Student: The target is Programmed cell death protein 6: MAYHTGSPYRGQPQQQPAPDQVERRLSLLNNNDYLLSVGTWTPFNPVTVRSIISMFDRENKGGVNFNEFAGVWKYITDWQNIFRTYDRDNSGFIDKNELKQALTGFGYRLSDQFYNTLIEKFDRQRKGQVAFDDFIQCCIVLQRLTDVFRRYDTDQDGWIQVSYEQYLSMVFNVV

The starting nanobody, numbered sequentially, is: DVQLVESGGGLVQPGGSLRLSCAASESIFGPFRYAWYRQGPGEQRELVAVIDFVGDTEYADSVKGRFTISRDNAKNMVYLLMSNLRPEDTAVYYCNRGGLGPWGQGTQVTVSS

Predicted complex (target, then binder):
Amino acid sequence: MAYHTGSPYRGQPQQQPAPDQVERRLSLLNNNDYLLSVGTWTPFNPVTVRSIISMFDRENKGGVNFNEFAGVWKYITDWQNIFRTYDRDNSGFIDKNELKQALTGFGYRLSDQFYNTLIEKFDRQRKGQVAFDDFIQCCIVLQRLTDVFRRYDTDQDGWIQVSYEQYLSMVFNVV
Amino acid sequence: DVQLVESGGGLVQPGGSLRLSCAASESIFGPFRYAWYRQGPGEQRELVAVIDFVGDTEYADSVKGRFTISRDNAKNMVYLLMSNLRPEDTAVYYCNRGGLGPWGQGTQVTVSS
Repeated sequence: MAYHTGSPYRGQPQQQPAPDQVERRLSLLNNNDYLLSVGTWTPFNPVTVRSIISMFDRENKGGVNFNEFAGVWKYITDWQNIFRTYDRDNSGFIDKNELKQALTGFGYRLSDQFYNTLIEKFDRQRKGQVAFDDFIQCCIVLQRLTDVFRRYDTDQDGWIQVSYEQYLSMVFNVV
Repeated sequence: DVQLVESGGGLVQPGGSLRLSCAASESIFGPFRYAWYRQGPGEQRELVAVIDFVGDTEYADSVKGRFTISRDNAKNMVYLLMSNLRPEDTAVYYCNRGGLGPWGQGTQVTVSS
């Protein structure tokens, strides 16, 4: 089992695919066939790919251009580096405790019971563990939910008061 | 864990400008939302500006048109350009992952004649 030999996150260049592979990867990404992980080339969950495309497709054109693809690569590479610090056996999966460590380190303060909910919602393989692509999806959804919540929690006390219509608007911004 | 370090604060006259910087002290800046908050004397911390990974921004009404948040994902930096500063902008300014802990020490901005 490979292990993390140090902290590669600072002082190392960001890795990009070889130039002759960029056009092929861009075509695969835009057709929603597959997005391949850095270094492993395993395909991503199409739901996660769609979420990433929509994030970087600033013109709403159904795909990303070459400049936007560099952003996509950076985004995935940054998540891969984070995931590796919690995937202790380098299996490509993190369990509930590792997920709790990751999200707590990001600043989330959630109950142990809520982590059971996260595993249940995002572990598509039903192994009690979250694969890298499902981990990204979990993070995207949590950021979207937090983003919507924070529009109303301007004093950062963790509580909001909203009308029913405001609540519906919050939900529709996420879905 | 990422440790965020704020800098660039100082004493400035009304109408002046300052640029605050936010650097990660660890290797991973990450694909997070980042925000600037401020806390004036005897006040609660309030949100000033937010930027997501792709550069989309939001601002508090009190700073719209005067403050600009930006990020450099290649350098792992977040910035707050403050223009046309007013005495009410006097505060300790904090950079954070969108209100999620932990908080750094902040950087003091003082606007007075």

Tutor: All structures and binding effects here are computed predictions, not experimental measurements.

Student: What happens with binder Ile28 to Leu and Phe32 to Ser?

Tutor: In CDR1, Ile28 touches target Asn81 and Ile82, and Phe32 meets target Trp79, Ile82 and Phe106. Predicted affinity decreases. The binder shifts and both replacements only graze the target, probably leaving that hydrophobic patch poorly covered.

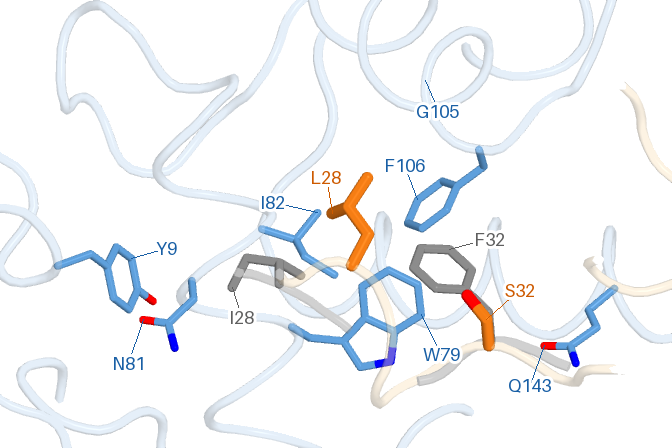
Ile28 to Leu and Phe32 to Ser, old side chains gray and new orange, near target Trp79, Ile82 and Phe106 in blue. The close-ups each come from a single predicted structure, whose polar contacts are dashed; the discussion ignores those that don't recur across predictions.

Student: And Gly30 to Tyr with Val54 to Glu?

Tutor: Gly30 brushes target Asp78 and Ile82, while Val54, in CDR2, rests on target Phe56. The pair is predicted to be very damaging. No reliable pose emerges; crowding or a charge beside Phe56 might be responsible.

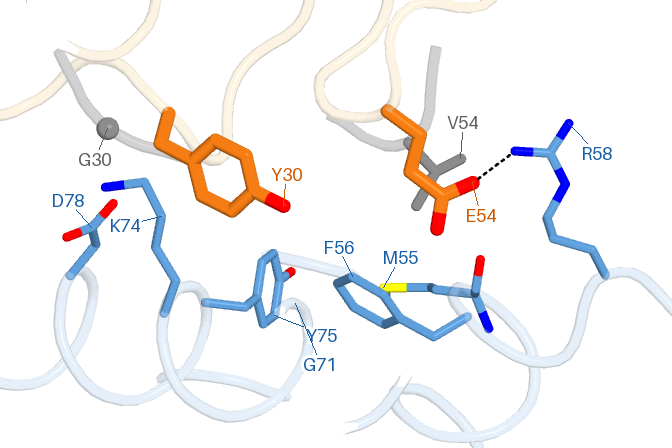
Gly30 to Tyr and Val54 to Glu near target Phe56 and Asp78.

Student: What about Glu26 to Leu and Phe53 to Thr?

Tutor: Glu26 has no stable contact; Phe53 lies against target Phe56, Lys74 and Tyr75. Predicted affinity hardly moves. Leu26 also finds no partner and Thr53 keeps only Tyr75, suggesting the ring is dispensable.

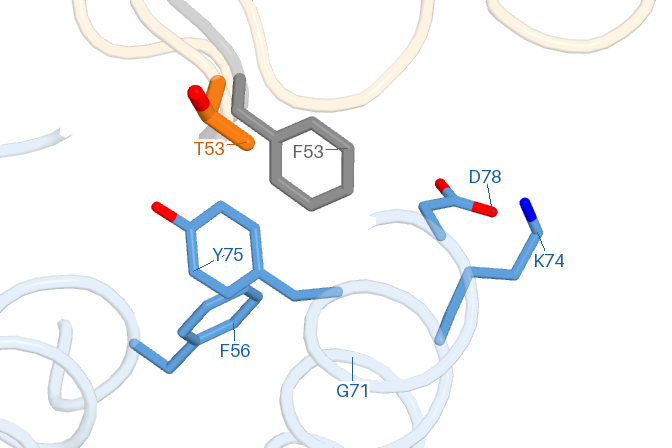
Phe53 to Thr near target Phe56 and Tyr75.

Student: Pro31 to Arg with Val54 to Ile?

Tutor: Pro31 nestles among target Tyr75, Asp78 and Trp79, and Val54 touches target Phe56. This candidate is expected to reduce affinity greatly. Its placement is uncertain, but arginine may be too long for proline's niche.

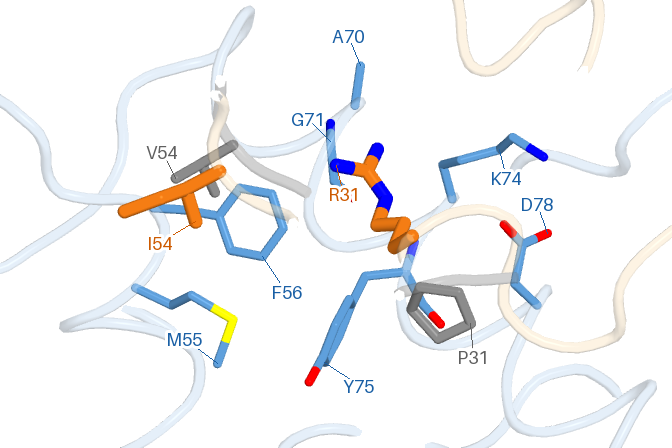
Pro31 to Arg and Val54 to Ile, overlaid on the earlier pose, near target Phe56 and Tyr75.

Student: Arg33 to Leu with Phe53 to Ala?

Tutor: Arg33 forms a salt bridge with target Asp147; Phe53 meets target Phe56, Lys74 and Tyr75. Predicted affinity falls sharply, with no dependable pose. Perhaps losing bridge and ring together removes too much support.

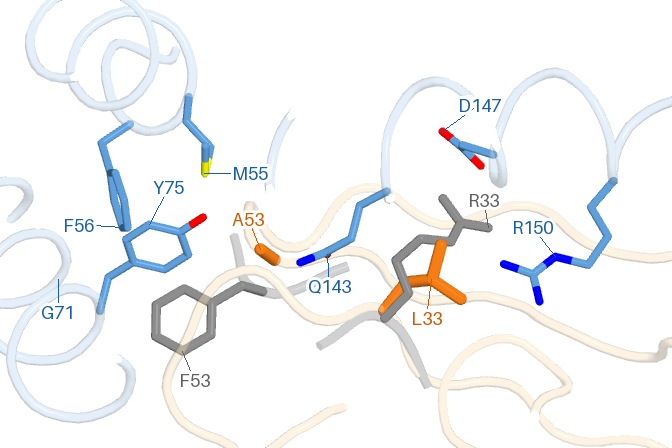
Arg33 to Leu and Phe53 to Ala, overlaid on the earlier pose, near target Tyr75 and Asp147.

Student: Ser27 to Ala and Gly30 to Glu?

Tutor: Ser27 lacks a steady partner, and Gly30 skims target Asp78 and Ile82. Predicted affinity decreases greatly, and the pose is unresolved. Both candidates replacing Gly30 fare badly, hinting that the loop needs glycine's smallness or flexibility, though neither isolates it.

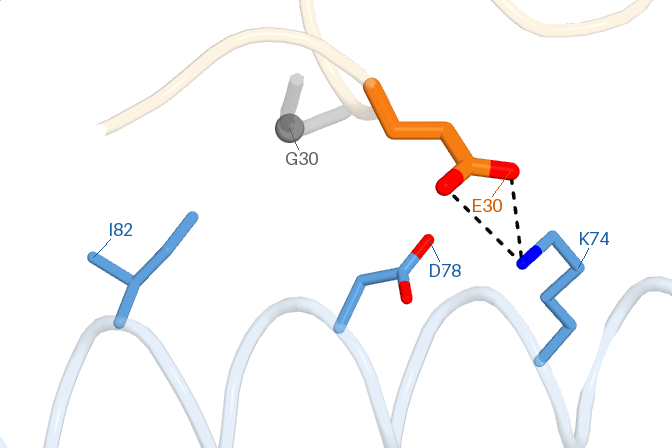
Gly30 to Glu near target Asp78 and Ile82.

Student: How do Phe53 to Leu and Asp56 to Phe fare?

Tutor: Phe53 contacts target Phe56, Lys74 and Tyr75; Asp56 pairs with target Arg58. The changes are predicted to be tolerated, without gain, so the start remains the running best. Leu53 keeps both aromatic partners, and the binder's new Phe56 leans on Arg58, perhaps compensating for the salt bridge.

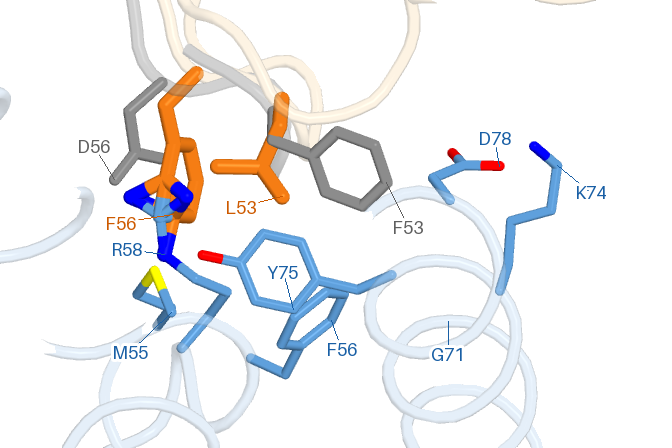
Phe53 to Leu and Asp56 to Phe near target Phe56, Arg58 and Tyr75.

Student: Ile28 to Phe with Arg33 to Tyr?

Tutor: Ile28 touches target Asn81 and Ile82, and Arg33 bridges to target Asp147. Predicted affinity increases, making this the running best. Phe28 reaches target Ile82, Thr85 and Tyr86. Tyr33 lies against Asp147, and both it and binder Pro31 gain backbone hydrogen bonds to target Gln143. Broader aromatic packing may outweigh the lost bridge, but the credit cannot be divided.

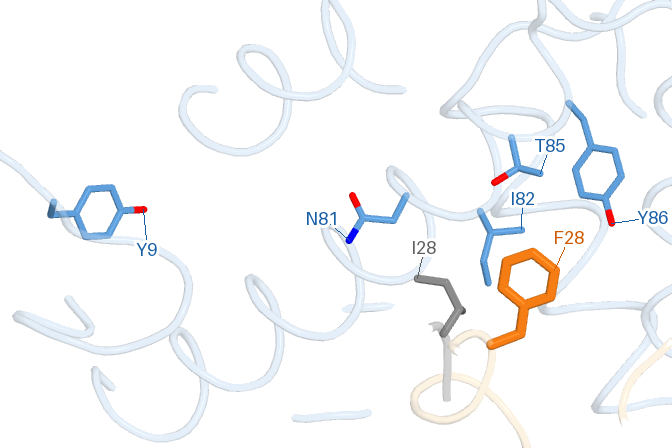
Ile28 to Phe near target Ile82, Thr85 and Tyr86.

Student: And Asp56 to Tyr with Gly99 to Phe?

Tutor: Asp56 pairs with target Arg58, while Gly99, in CDR3, hydrogen-bonds through its backbone to target Arg150. This is expected to enhance affinity, and both changes carry forward. Tyr56 rests on Arg58, and Phe99 covers target Thr146, Asp147 and Arg150, plausibly burying surface that glycine leaves open. Binder Glu58 also gains a salt bridge to Arg150.

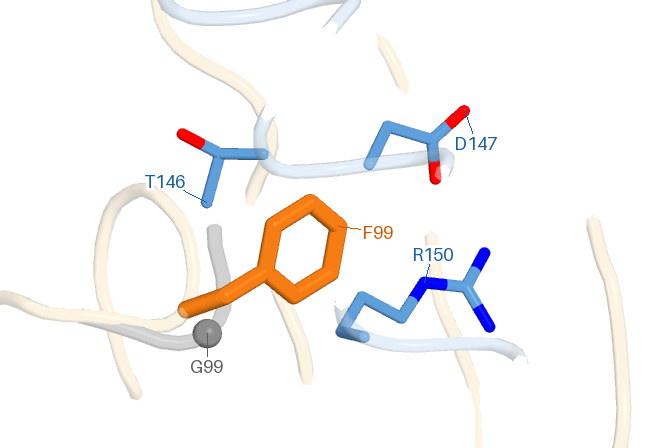
Gly99 to Phe near target Thr146, Asp147 and Arg150.

Student: Val54 to Trp with Phe99 to Asn?

Tutor: Val54 now touches target Met55 and Phe56; Phe99 has the contacts just described. The pair is predicted to be severely damaging, with no trustworthy pose. Tryptophan may overfill its site while asparagine gives up the ring's packing.

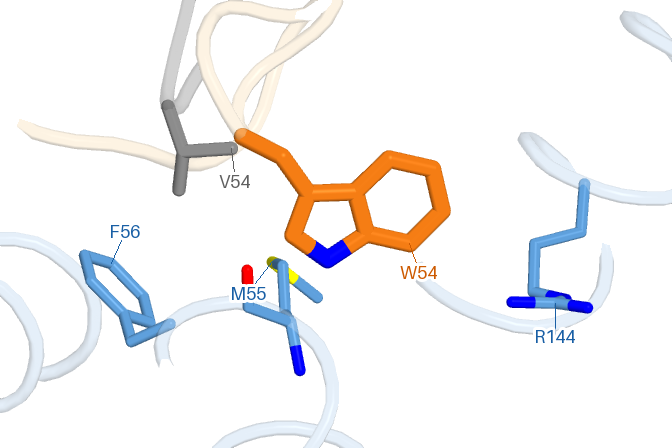
Val54 to Trp, overlaid on the earlier pose, near target Met55 and Phe56.

Student: Pro31 to Leu and Val54 to Tyr?

Tutor: Pro31 contacts target Tyr75, Asp78, Trp79 and Ile82; Val54 meets target Met55 and Phe56. Predicted affinity drops steeply. The binder shifts, Leu31 loses Ile82, and Tyr54 trades Met55 for target Arg58. The larger side chains seem to disturb a close fit.

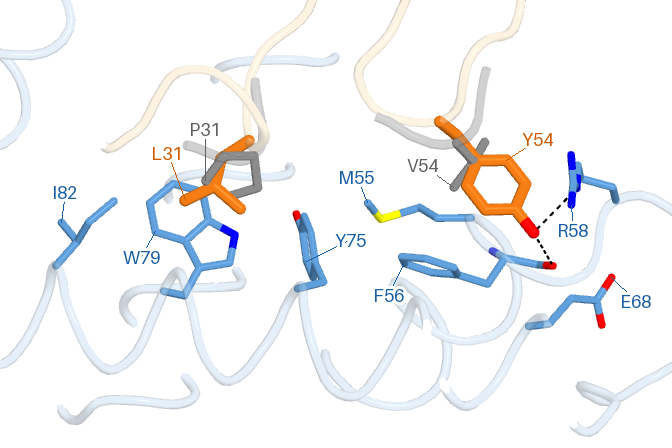
Pro31 to Leu and Val54 to Tyr near target Phe56, Tyr75 and Trp79.

Student: What of Tyr33 to Ser and Phe99 to Gly?

Tutor: Tyr33 engages target Gln143 and Asp147; Phe99 covers target Thr146, Asp147 and Arg150. These changes are expected to reduce affinity markedly. Ser33 holds no contact and Gly99 merely grazes Arg150, suggesting that one or both rings supply important packing.

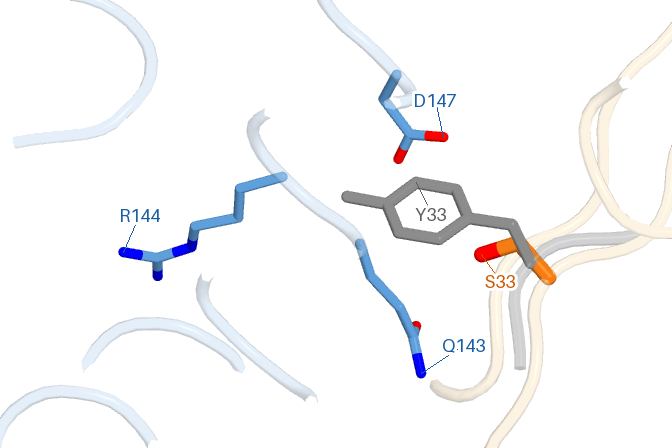
Tyr33 to Ser near target Gln143 and Asp147.

Student: Phe32 to Tyr with Phe53 to Leu?

Tutor: Phe32 sits against target Trp79, Ile82 and Phe106, and Phe53 against target Phe56 and Tyr75. Predicted affinity decreases greatly, without a settled pose. Since Leu53 appears tolerated in an earlier candidate, suspicion falls on tyrosine's hydroxyl entering a hydrophobic site.

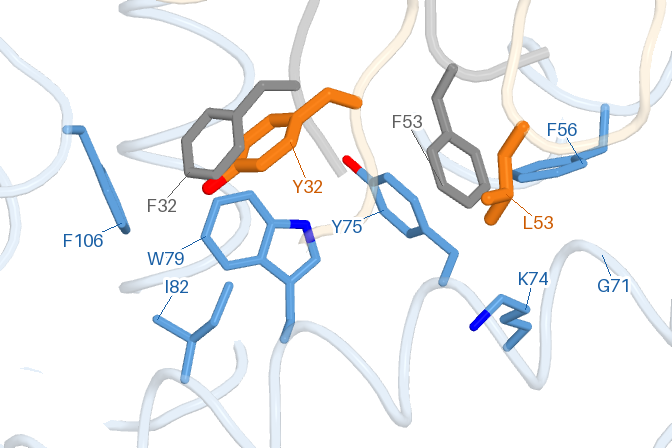
Phe32 to Tyr and Phe53 to Leu near target Tyr75, Trp79 and Phe106.

Student: Phe53 to Pro with Tyr56 to Glu?

Tutor: Phe53 touches target Phe56 and Tyr75, and Tyr56 touches target Arg58. The pair is predicted to be advantageous and joins the running best. Pro53 keeps only Tyr75 and Glu56 scarcely reaches Arg58, so local contacts don't explain the gain. It may come from a shifted pose, in which binder Tyr37 and Gly98 hydrogen-bond to target Arg150.

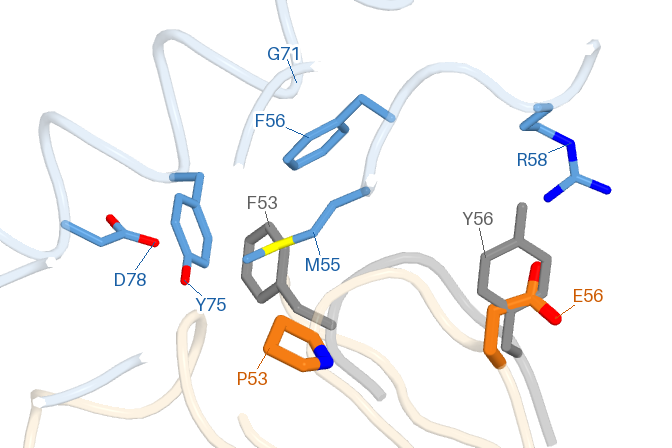
Phe53 to Pro and Tyr56 to Glu near target Arg58 and Tyr75.

Student: Gly98 to Asn and Gly101 to Asp?

Tutor: Gly98's backbone bonds to target Arg150; Gly101 brushes target Gly107. Predicted affinity is essentially unchanged, and neither is kept. Asn98 hydrogen-bonds to target Phe106's backbone and Asp101 stays peripheral. The pose shifts and CDR1 loses some contacts, possibly cancelling the gains.

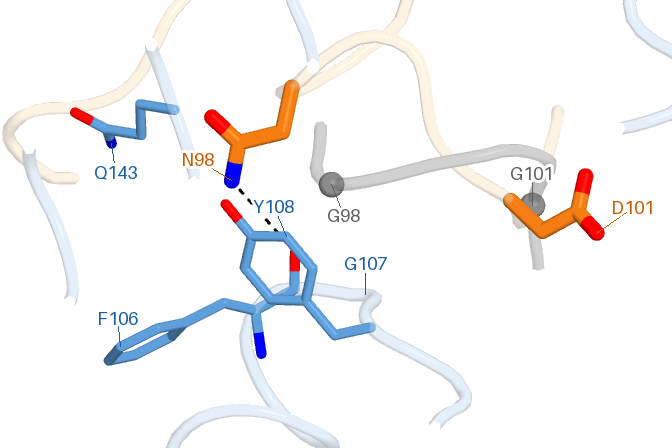
Gly98 to Asn and Gly101 to Asp near target Phe106 and Gly107.

Student: Glu58 to Tyr with Phe99 to Tyr?

Tutor: Glu58 grazes target Arg151. Phe99 now lies among target Tyr108, Thr146, Phe149 and Gly158, bonding backbone to backbone with Gly107. The changes are predicted to be neutral, so the running best stands. Tyr58 rests on Arg151 and Tyr99 adds a hydrogen bond to target Asp153, which may only repay the cost of displacing water.

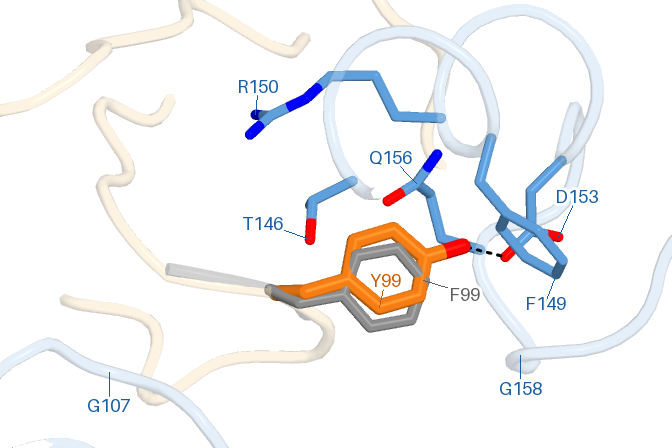
Phe99 to Tyr near target Phe149 and Asp153.

Student: Pro31 to Met with Arg97 to Pro?

Tutor: Pro31 occupies its niche by target Tyr75 and Trp79; Arg97 hydrogen-bonds to the backbone of target Gly105 and Phe106. A large loss of affinity is predicted. Met31 retains proline's contacts, but Pro97 loses those bonds, and binder Phe99 loses its bond to target Gly107. A disrupted CDR3 is plausible, though Met31 may contribute.

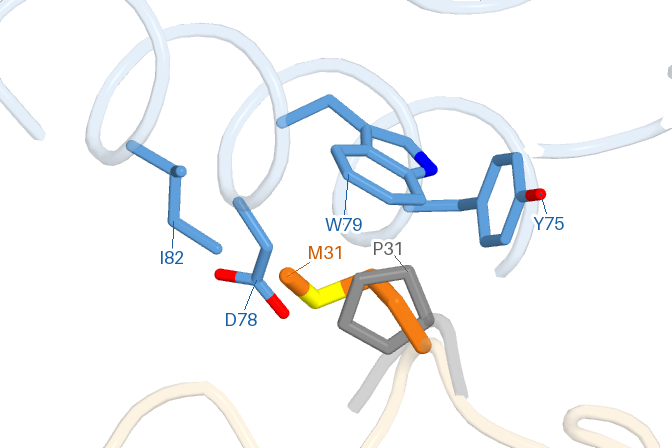
Pro31 to Met near target Tyr75, Asp78 and Trp79.

Student: Which design is best overall?

Tutor: The one with Phe28, Tyr33, Pro53, Glu56 and Phe99, whose predicted affinity is far above the start's and whose interface is confidently modelled: DVQLVESGGGLVQPGGSLRLSCAASESFFGPFYYAWYRQGPGEQRELVAVIDPVGETEYADSVKGRFTISRDNAKNMVYLLMSNLRPEDTAVYYCNRGFLGPWGQGTQVTVSS

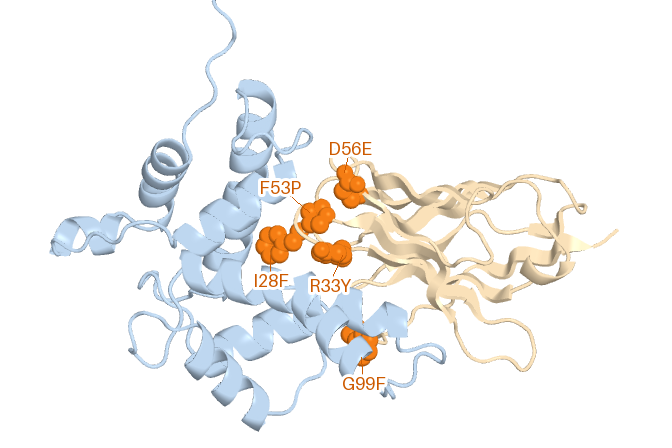
The whole complex, target pale blue and binder pale orange, with side chains that differ from the start as orange spheres.

Student: So what does this target want from a binder?

Tutor: The predictions favor close hydrophobic packing from CDR1: Pro31 and Phe32 around target Trp79, Phe28 on target Ile82 and Thr85, and Tyr33 along target Gln143 and Asp147. In CDR3 they favor an aromatic ring at 99 and hydrogen bonds from Arg97 to the target's backbone. In CDR2, compact Val54 suits target Met55 and Phe56, while binder positions 53 and 56 accept varied chemistry.

Because the changes come in pairs, individual effects remain inferences. Still, the predictions argue against enlarging Gly30, Pro31 or Val54, adding polarity at 32, or stripping positions 33 and 99 down to small side chains.